A methionine on a β-strand sits at the heart of this site on a bacterial DUF4406 domain-containing protein, and all three CDRs of the starting nanobody touch it. Every structure and binding effect described here comes from computation, not measurement.

Target: MSNQRKRETLQVATGEVRGLKVYISGPVTGRPRRNEPAFRRAAERIRAAGHEPLVPLDVVPEGVEGWHEAMRHCLTYLPTCDAVAMLDGWEGSRGARVELIVARACGLAEMRVGGKGSAL

Starting nanobody: QVQLVESGGGLVQAGGSLRLACIASGRNFILVIMAWFRQAPGKEREFVAAIDWTGSKTYYGESVKGRFTISRDNAKNTVYLQMNRLKPEDTAVYFCAATNVLGVRVDDPDEYDFWGQGTQVTVSS

Here is the predicted structure of the unmutated complex.
């Protein structure tokens, strides 16, 4: 088994291998600027790795103010993804915890983004 | 939890080759980096090689660069280490490691949450 088989399986993602569609999940409520910088940094890193990030802040229509309505919009997109990426602090976020449960129910793969003491 | 199981270790003459494999199982994680580390008796754990989930970015420790090749097969959740032109100094327990965290330093063992039990590689002179 070799790099060739792996490349054939994932050929679209990196010029020959198709990227994964990755839903970014993390805390929004109660964070400065709704934690947008963390979502944007995660999106940049996922994109740089050859994948397609989905930022939930971008899929909630302007003017939506309620948690339930925002969640309804987000949950229409989440099952269309291949994976979920959890931001730091997700354990304390009700929305992120719900999104992870739904992702697991849909068979999405799981990853995390950042959060260690790394300069990256 | 993710379980990593190494295989392919053994005894080989200097100048020979071995191919290690590490199979991941358990939770459905994207193992964004998979890596090999090694530890000789009385020494610190040393970075050997790492590979990203796409297989397009590879990293090597200076002592093995040009002799070892890392690869992965995501359909099998497996990472491989082809070790050529082996030297007695390559004798060590080789550990498979993995993380599902994007943006880590690949050569830092503290960045890896999942570890195998190791496989012994012994290179005789």
């Amino acid at each position: 088994m070799s790099n060739q088989r792996k490349r054939e399986t994932l050929q679209v993602a990196t010029g020959e291998v198709r990227g994964l569609k990755v839903y970014i999940s993390g805390p929004v409520t109660g964070r400065p600027r709704r934690n947008e910088p963390a979502f944007r940094r995660a999106a940049e890193r996922i994109r740089a790795a050859g994948h397609e990030p989905l930022v939930p802040l971008d899929v909630v229509p302007e003017g939506v103010e309620g948690w339930h309505e925002a969640m309804r919009h987000c949950l229409t997109y989440l099952p269309t993804c291949d994976a979920v990426a959890m931001l730091d602090g997700w354990e304390g976020s009700r929305g992120a915890r719900v999104e992870l449960i739904v992702a697991r129910a849909c068979g999405l793969a799981e990853m995390r983004v950042g959060g260690k003491g790394s300069a990256l | 939890q993710v379980q990593l199981v190494e295989s392919g270790g053994g005894l080989v003459q200097a100048g020979g080759s071995l191919r290690l494999a590490c199979i991941a199982s358990g939770r459905n994680f994207i193992l964004v980096i998979m890596a090999w580390f090694r530890q000789a008796p009385g020494k610190e754990r040393e970075f050997v090689a790492a590979i990203d989930w796409t297989g397009s970015k590879t990293y090597y420790g200076e002592s093995v660069k040009g002799r070892f090749t890392i690869s992965r097969d995501n359909a099998k959740n497996t990472v491989y280490l082809q070790m050529n032109r082996l030297k007695p100094e390559d004798t060590a327990v080789y550990f498979c490691a993995a993380t599902n965290v994007l943006g880590v330093r690949v050569d830092d063992p503290d960045e890896y949450d999942f570890w195998g039990q190791g496989t012994q590689v012994t290179v005789s002179s």

Residues are numbered sequentially along each chain, not by an antibody scheme. The methionine is target M111. Binder N28 and I30 in CDR1, and N100 and L102 in CDR3, form backbone hydrogen bonds along the target's E110–G114 stretch, while W53 in CDR2 meets target H51. Each design is built on and compared with the reference, the best sequence so far, beginning with this one.

## Design 1

Together, F29→S, I30→P and T54→E strongly disfavor predicted binding. The model finds no reliable pose. Binder F29 normally rests on target E110, I30 covers A83, A109 and M111, and T54 only grazes the target. Proline lacks an amide hydrogen and could disrupt the backbone pairing of position 30 with E110, though no substitution is isolated.

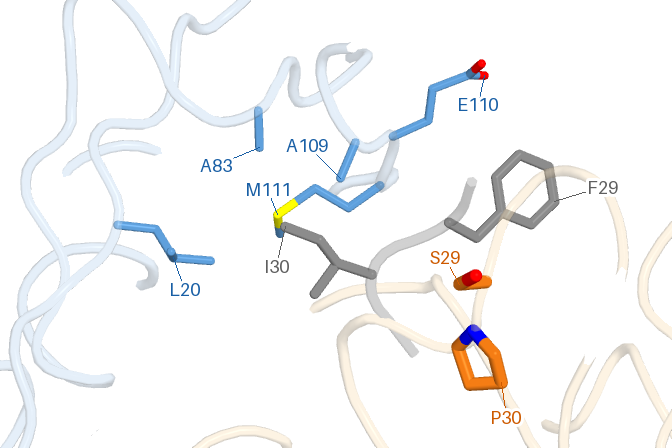
I30→P and F29→S overlaid on the reference pose near target A109, E110 and M111, with old side chains gray, new ones orange and target residues blue. Here and below, any dashes link polar atoms that lie close in one sampled model; the discussion ignores those that don't recur across predictions.

## Design 2

For V101→S, the computed verdict is unfavorable. Valine packs against target R112 and G114, whereas serine hardly reaches them, and the pose shifts. Losing the branched side chain probably costs more than a new hydrogen bond from binder E111 to the target's K116 backbone returns.

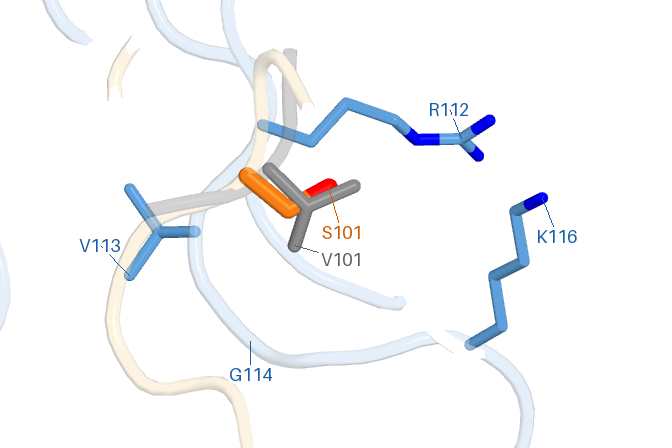
V101→S beside target R112 and G114.

## Design 3

Predicted affinity following N100→R is lower. Position 100 keeps its backbone bond to target R112, but its packing moves from M111 to R112, bringing two positive charges together. Repulsion is a likely cause, and the same E111–K116 bond appears without rescuing the design.

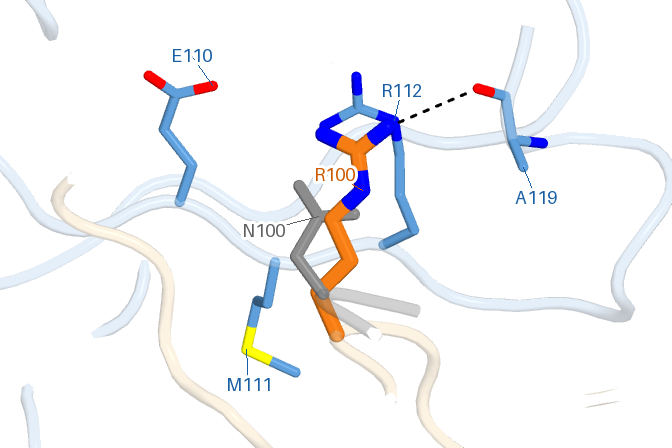
N100→R beside target M111 and R112.

## Design 4

Combining F29→G, G55→F and D113→N strongly disfavors modelled binding. No dependable pose emerges. Of these binder residues, only F29 has a steady contact in the reference, with target E110. Adding one glycine and removing another could alter loop shapes, but the cause is unresolved.

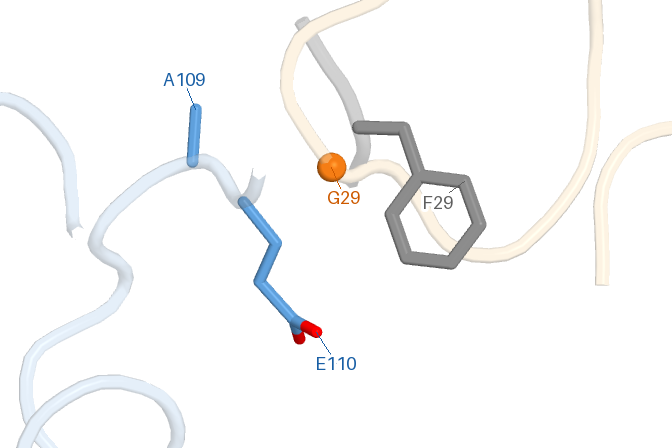
F29→G overlaid on the reference pose near target A109 and E110.

## Design 5

For W53→Y, the predicted verdict is favorable. Tryptophan hydrogen-bonds to target H51 and packs on H51 and M111; tyrosine gives up that bond and lies against L20 and H51. Binder I30 also loses touch with target A83. The smaller ring may simply fit the leucine and histidine better. This design becomes the reference.

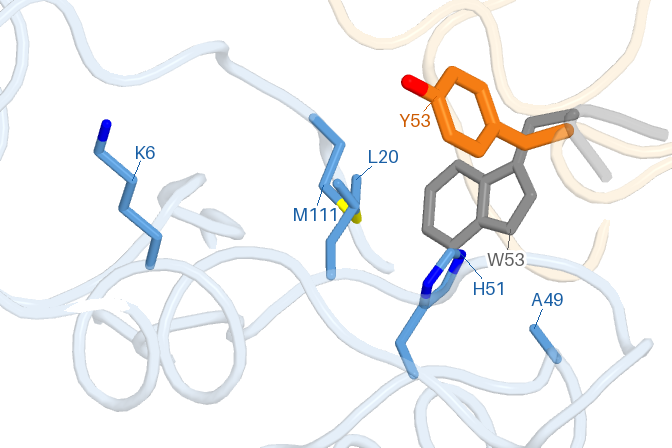
W53→Y among target L20, H51 and M111.

## Design 6

With I30→V, V32→N and V101→T, computed affinity turns out higher. V30 keeps isoleucine's contacts with target L20, A109 and E110 and adds M111. N32 stays on M111 and adds a hydrogen bond to target H51. T101, branched like valine, packs on target R112 and G114 and also hydrogen-bonds to R112. Binder L102 loses contact with target R45.

Adding polar bonds while preserving packing plausibly helps, but the credit cannot be divided. All three substitutions enter the reference.

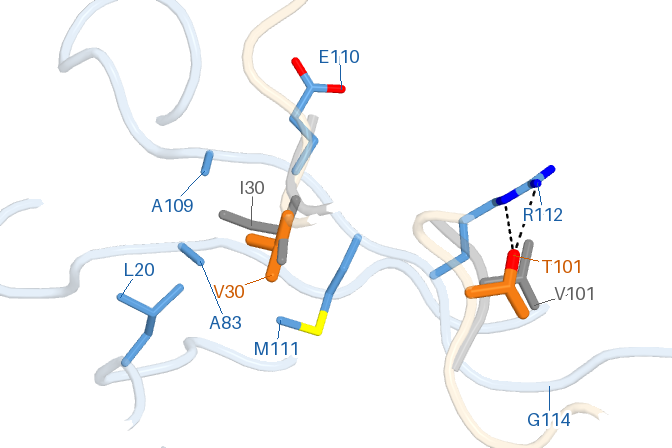
I30→V and V101→T along target A109, E110, M111 and R112.

## Design 7

F29→Q in CDR1 has a roughly neutral influence on predicted binding. Phenylalanine packs on target E110, while glutamine only brushes A109 and E110, suggesting that the ring contributes little here. The reference keeps F29.

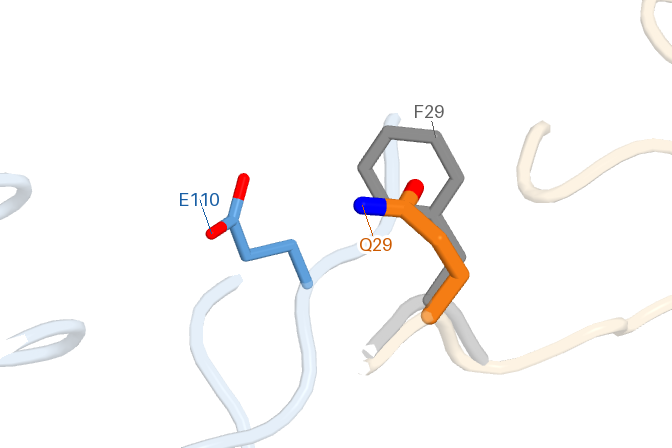
F29→Q beside target E110.

## Design 8

For N32→Y, the modelled verdict is strongly unfavorable. The complex cannot be placed with confidence. Asparagine bonds to target H51 and touches M111, in a space that has accommodated valine but is probably too tight for a ring.

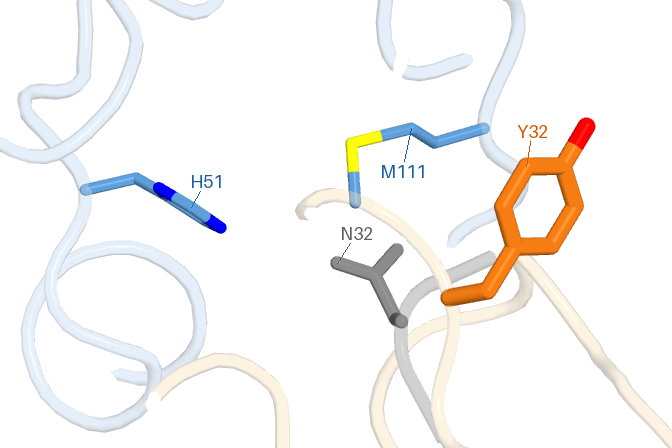
N32→Y near target H51 and M111.

## Design 9

Predicted affinity following G103→T is essentially unchanged. Glycine skims the target's C-terminal tail, and threonine packs on L120 there. Next door, binder L102 gains target R45 and V113 but loses M111, so the changes may cancel. G103 stays.

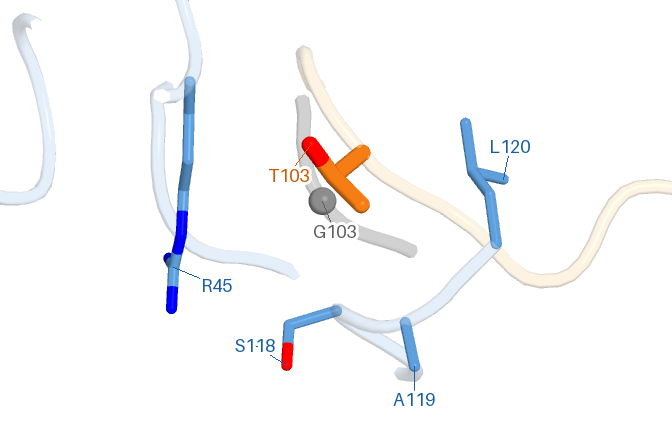
G103→T near target R45, A119 and L120.

## Design 10

N100→W in CDR3 makes little difference to computed binding. Tryptophan retains asparagine's M111 contact and R112 backbone bond, and spreads onto target E110 and R112. There is apparently room for a large ring, but the extra coverage brings no clear gain. The reference keeps N100.

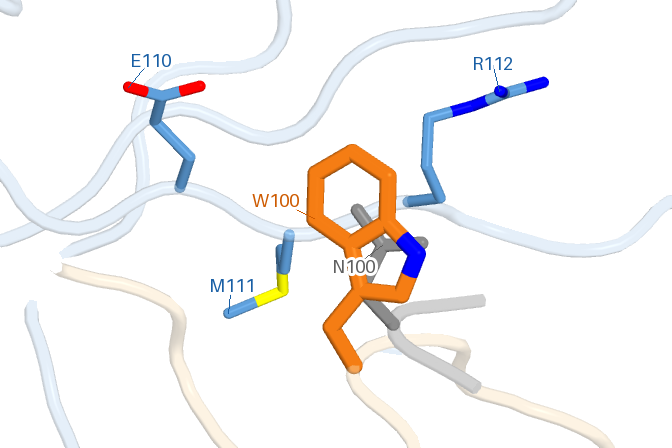
W100, from the N100→W substitution, against target E110, M111 and R112.

## Design 11

For Y53→I, the predicted verdict is strongly unfavorable. Isoleucine still touches target H51 but not L20. Binder R27 also loses its salt bridge to target E110 and moves away from the like-charged R104, while binder E111 picks up target G115. A short, branched side chain seems unable to span the surface that the ring covers.

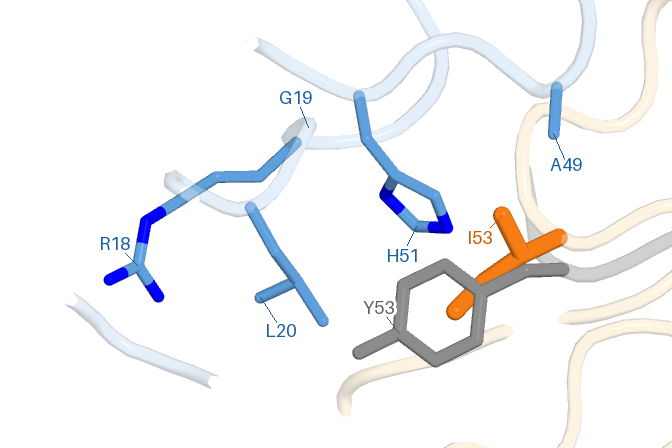
Y53→I near target L20 and H51.

## Design 12

Modelled affinity following L102→R is much lower. No credible pose remains. Leucine nestles among target I46, A49 and M111 while its backbone bonds to R112 and G114. A long, charged side chain probably suits this nonpolar patch poorly, especially with target R45 nearby.

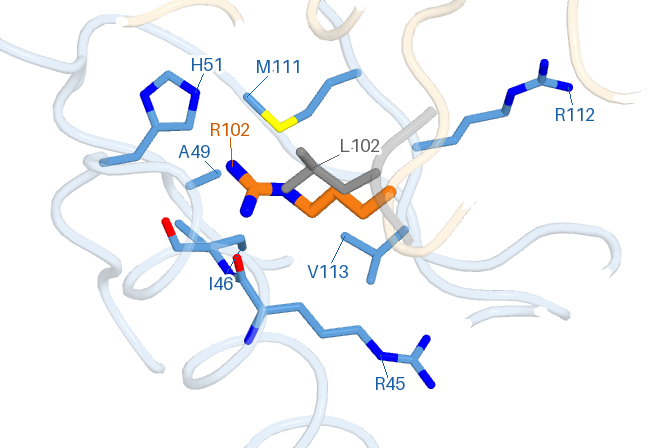
L102→R overlaid on the reference pose among target R45, I46, A49 and M111.

## Design 13

Together, R27→W, T101→I and L102→H strongly disfavor predicted binding. The model settles on no trustworthy pose. The substitutions remove the charge that pairs with target E110, the hydroxyl beside R112 and the leucine on the I46 patch. Any of them could be responsible.

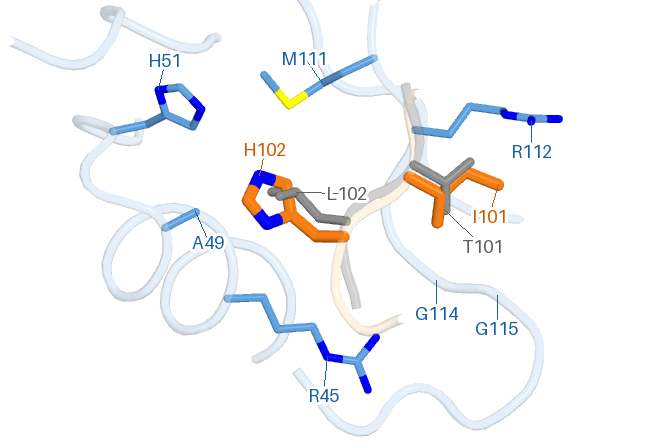
L102→H and T101→I overlaid on the reference pose near target A49, M111, R112 and G114.

## Design 14

For Y53→T, the computed verdict is strongly unfavorable. Threonine trades the ring's packing on target L20 and H51 for a hydrogen bond to the A49 backbone. The pose shifts: binder L31 moves onto target L20, A109 and M111, R27 loses its E110 salt bridge, and N28 loses its bond to G107. As with isoleucine, the result suggests that the ring helps hold CDR1 in position.

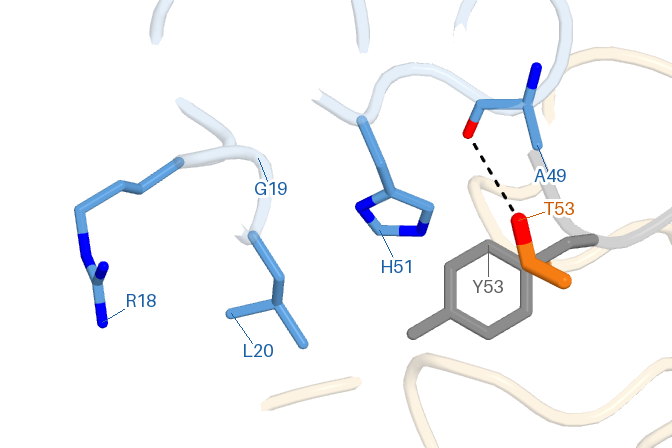
Y53→T near target L20, A49 and H51.

## Design 15

With F29→L, Y53→V and V104→Y, predicted affinity is much lower. L29 still packs on target E110, and binder position 104 remains peripheral with either side chain. V53, however, leaves target L20 and scarcely meets H51. Binder L102 gains a backbone bond to target R45 and contact with V113. Given designs 11 and 14, the missing ring is the leading suspect, though it is not isolated here.

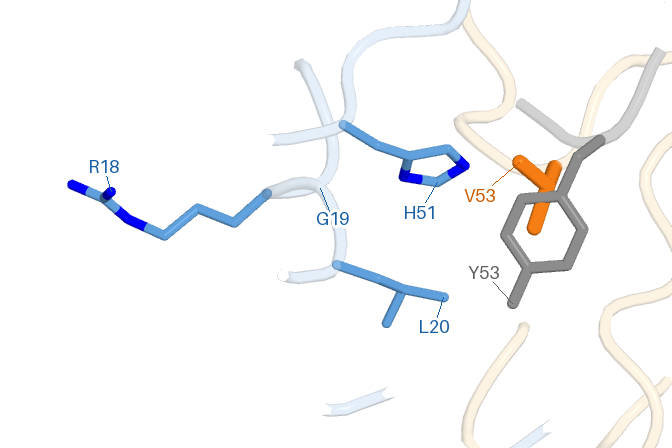
Y53→V near target L20 and H51.

## Design 16

N100→Y in CDR3 favors modelled binding. Tyrosine preserves the M111 contact and R112 backbone bond, packs on target R112 and L120, and hydrogen-bonds to the L120 backbone. Binder R27 and F29 also engage L120, while binder E111 leaves target K116. Neither arginine nor tryptophan at position 100 engages this terminal residue, so securing it may explain the gain. This design becomes the reference.

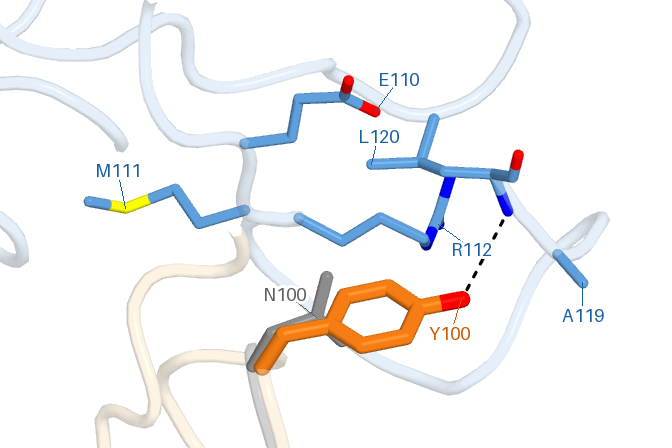
N100→Y among target M111, R112 and L120.

## Design 17

For V30→H, K57→I and Y100→W together, the predicted verdict is strongly unfavorable. The pose becomes too uncertain to interpret. Histidine puts a polar ring where valine meets target L20, A109 and M111, and tryptophan removes the tyrosine bonded to L120. Binder K57 only grazes target A48 in the reference. Since W100 is tolerated in design 10, crowding at position 30 is plausible but unproven.

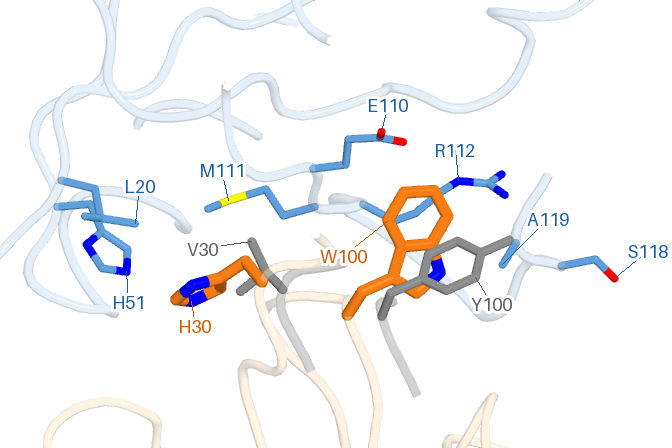
V30→H and Y100→W overlaid on the reference pose near target L20, E110, M111 and R112.

## What the target wants

Design 16 is the best overall, carrying I30→V, V32→N, W53→Y, N100→Y and V101→T. It has a confidently modelled interface and is predicted to bind far better than the start.

Final nanobody: QVQLVESGGGLVQAGGSLRLACIASGRNFVLNIMAWFRQAPGKEREFVAAIDYTGSKTYYGESVKGRFTISRDNAKNTVYLQMNRLKPEDTAVYFCAATYTLGVRVDDPDEYDFWGQGTQVTVSS

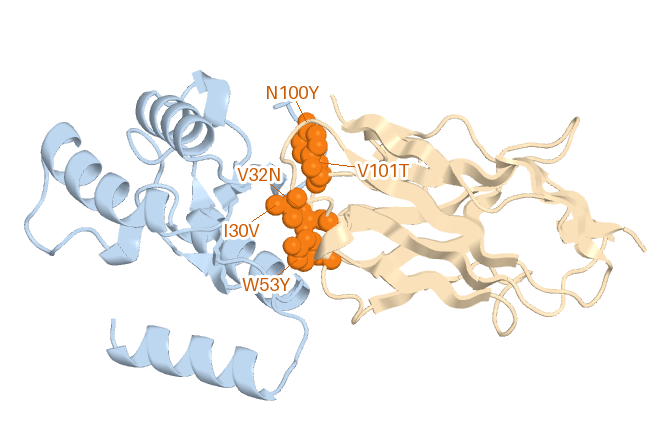
The final complex, with the target pale blue, the binder pale orange and side chains that differ from the start shown as orange spheres.

The predictions favor backbone pairing from binder positions 28, 30, 100 and 102 to target E110, R112 and G114, with R27 supplying a salt bridge to E110. Around M111, they favor aliphatic side chains at binder 30 and 102. Tyrosine is preferred at 53, to span target L20 and H51, and at 100, to reach L120. A compact residue such as asparagine suits 32, and a branched one such as threonine suits 101, although those two enter only in combination. Positions 29 and 103 each tolerate a polar replacement.

The predictions argue against arginine at 100 or 102, a bulky ring at 32, serine at 101 and short, branched side chains at 53.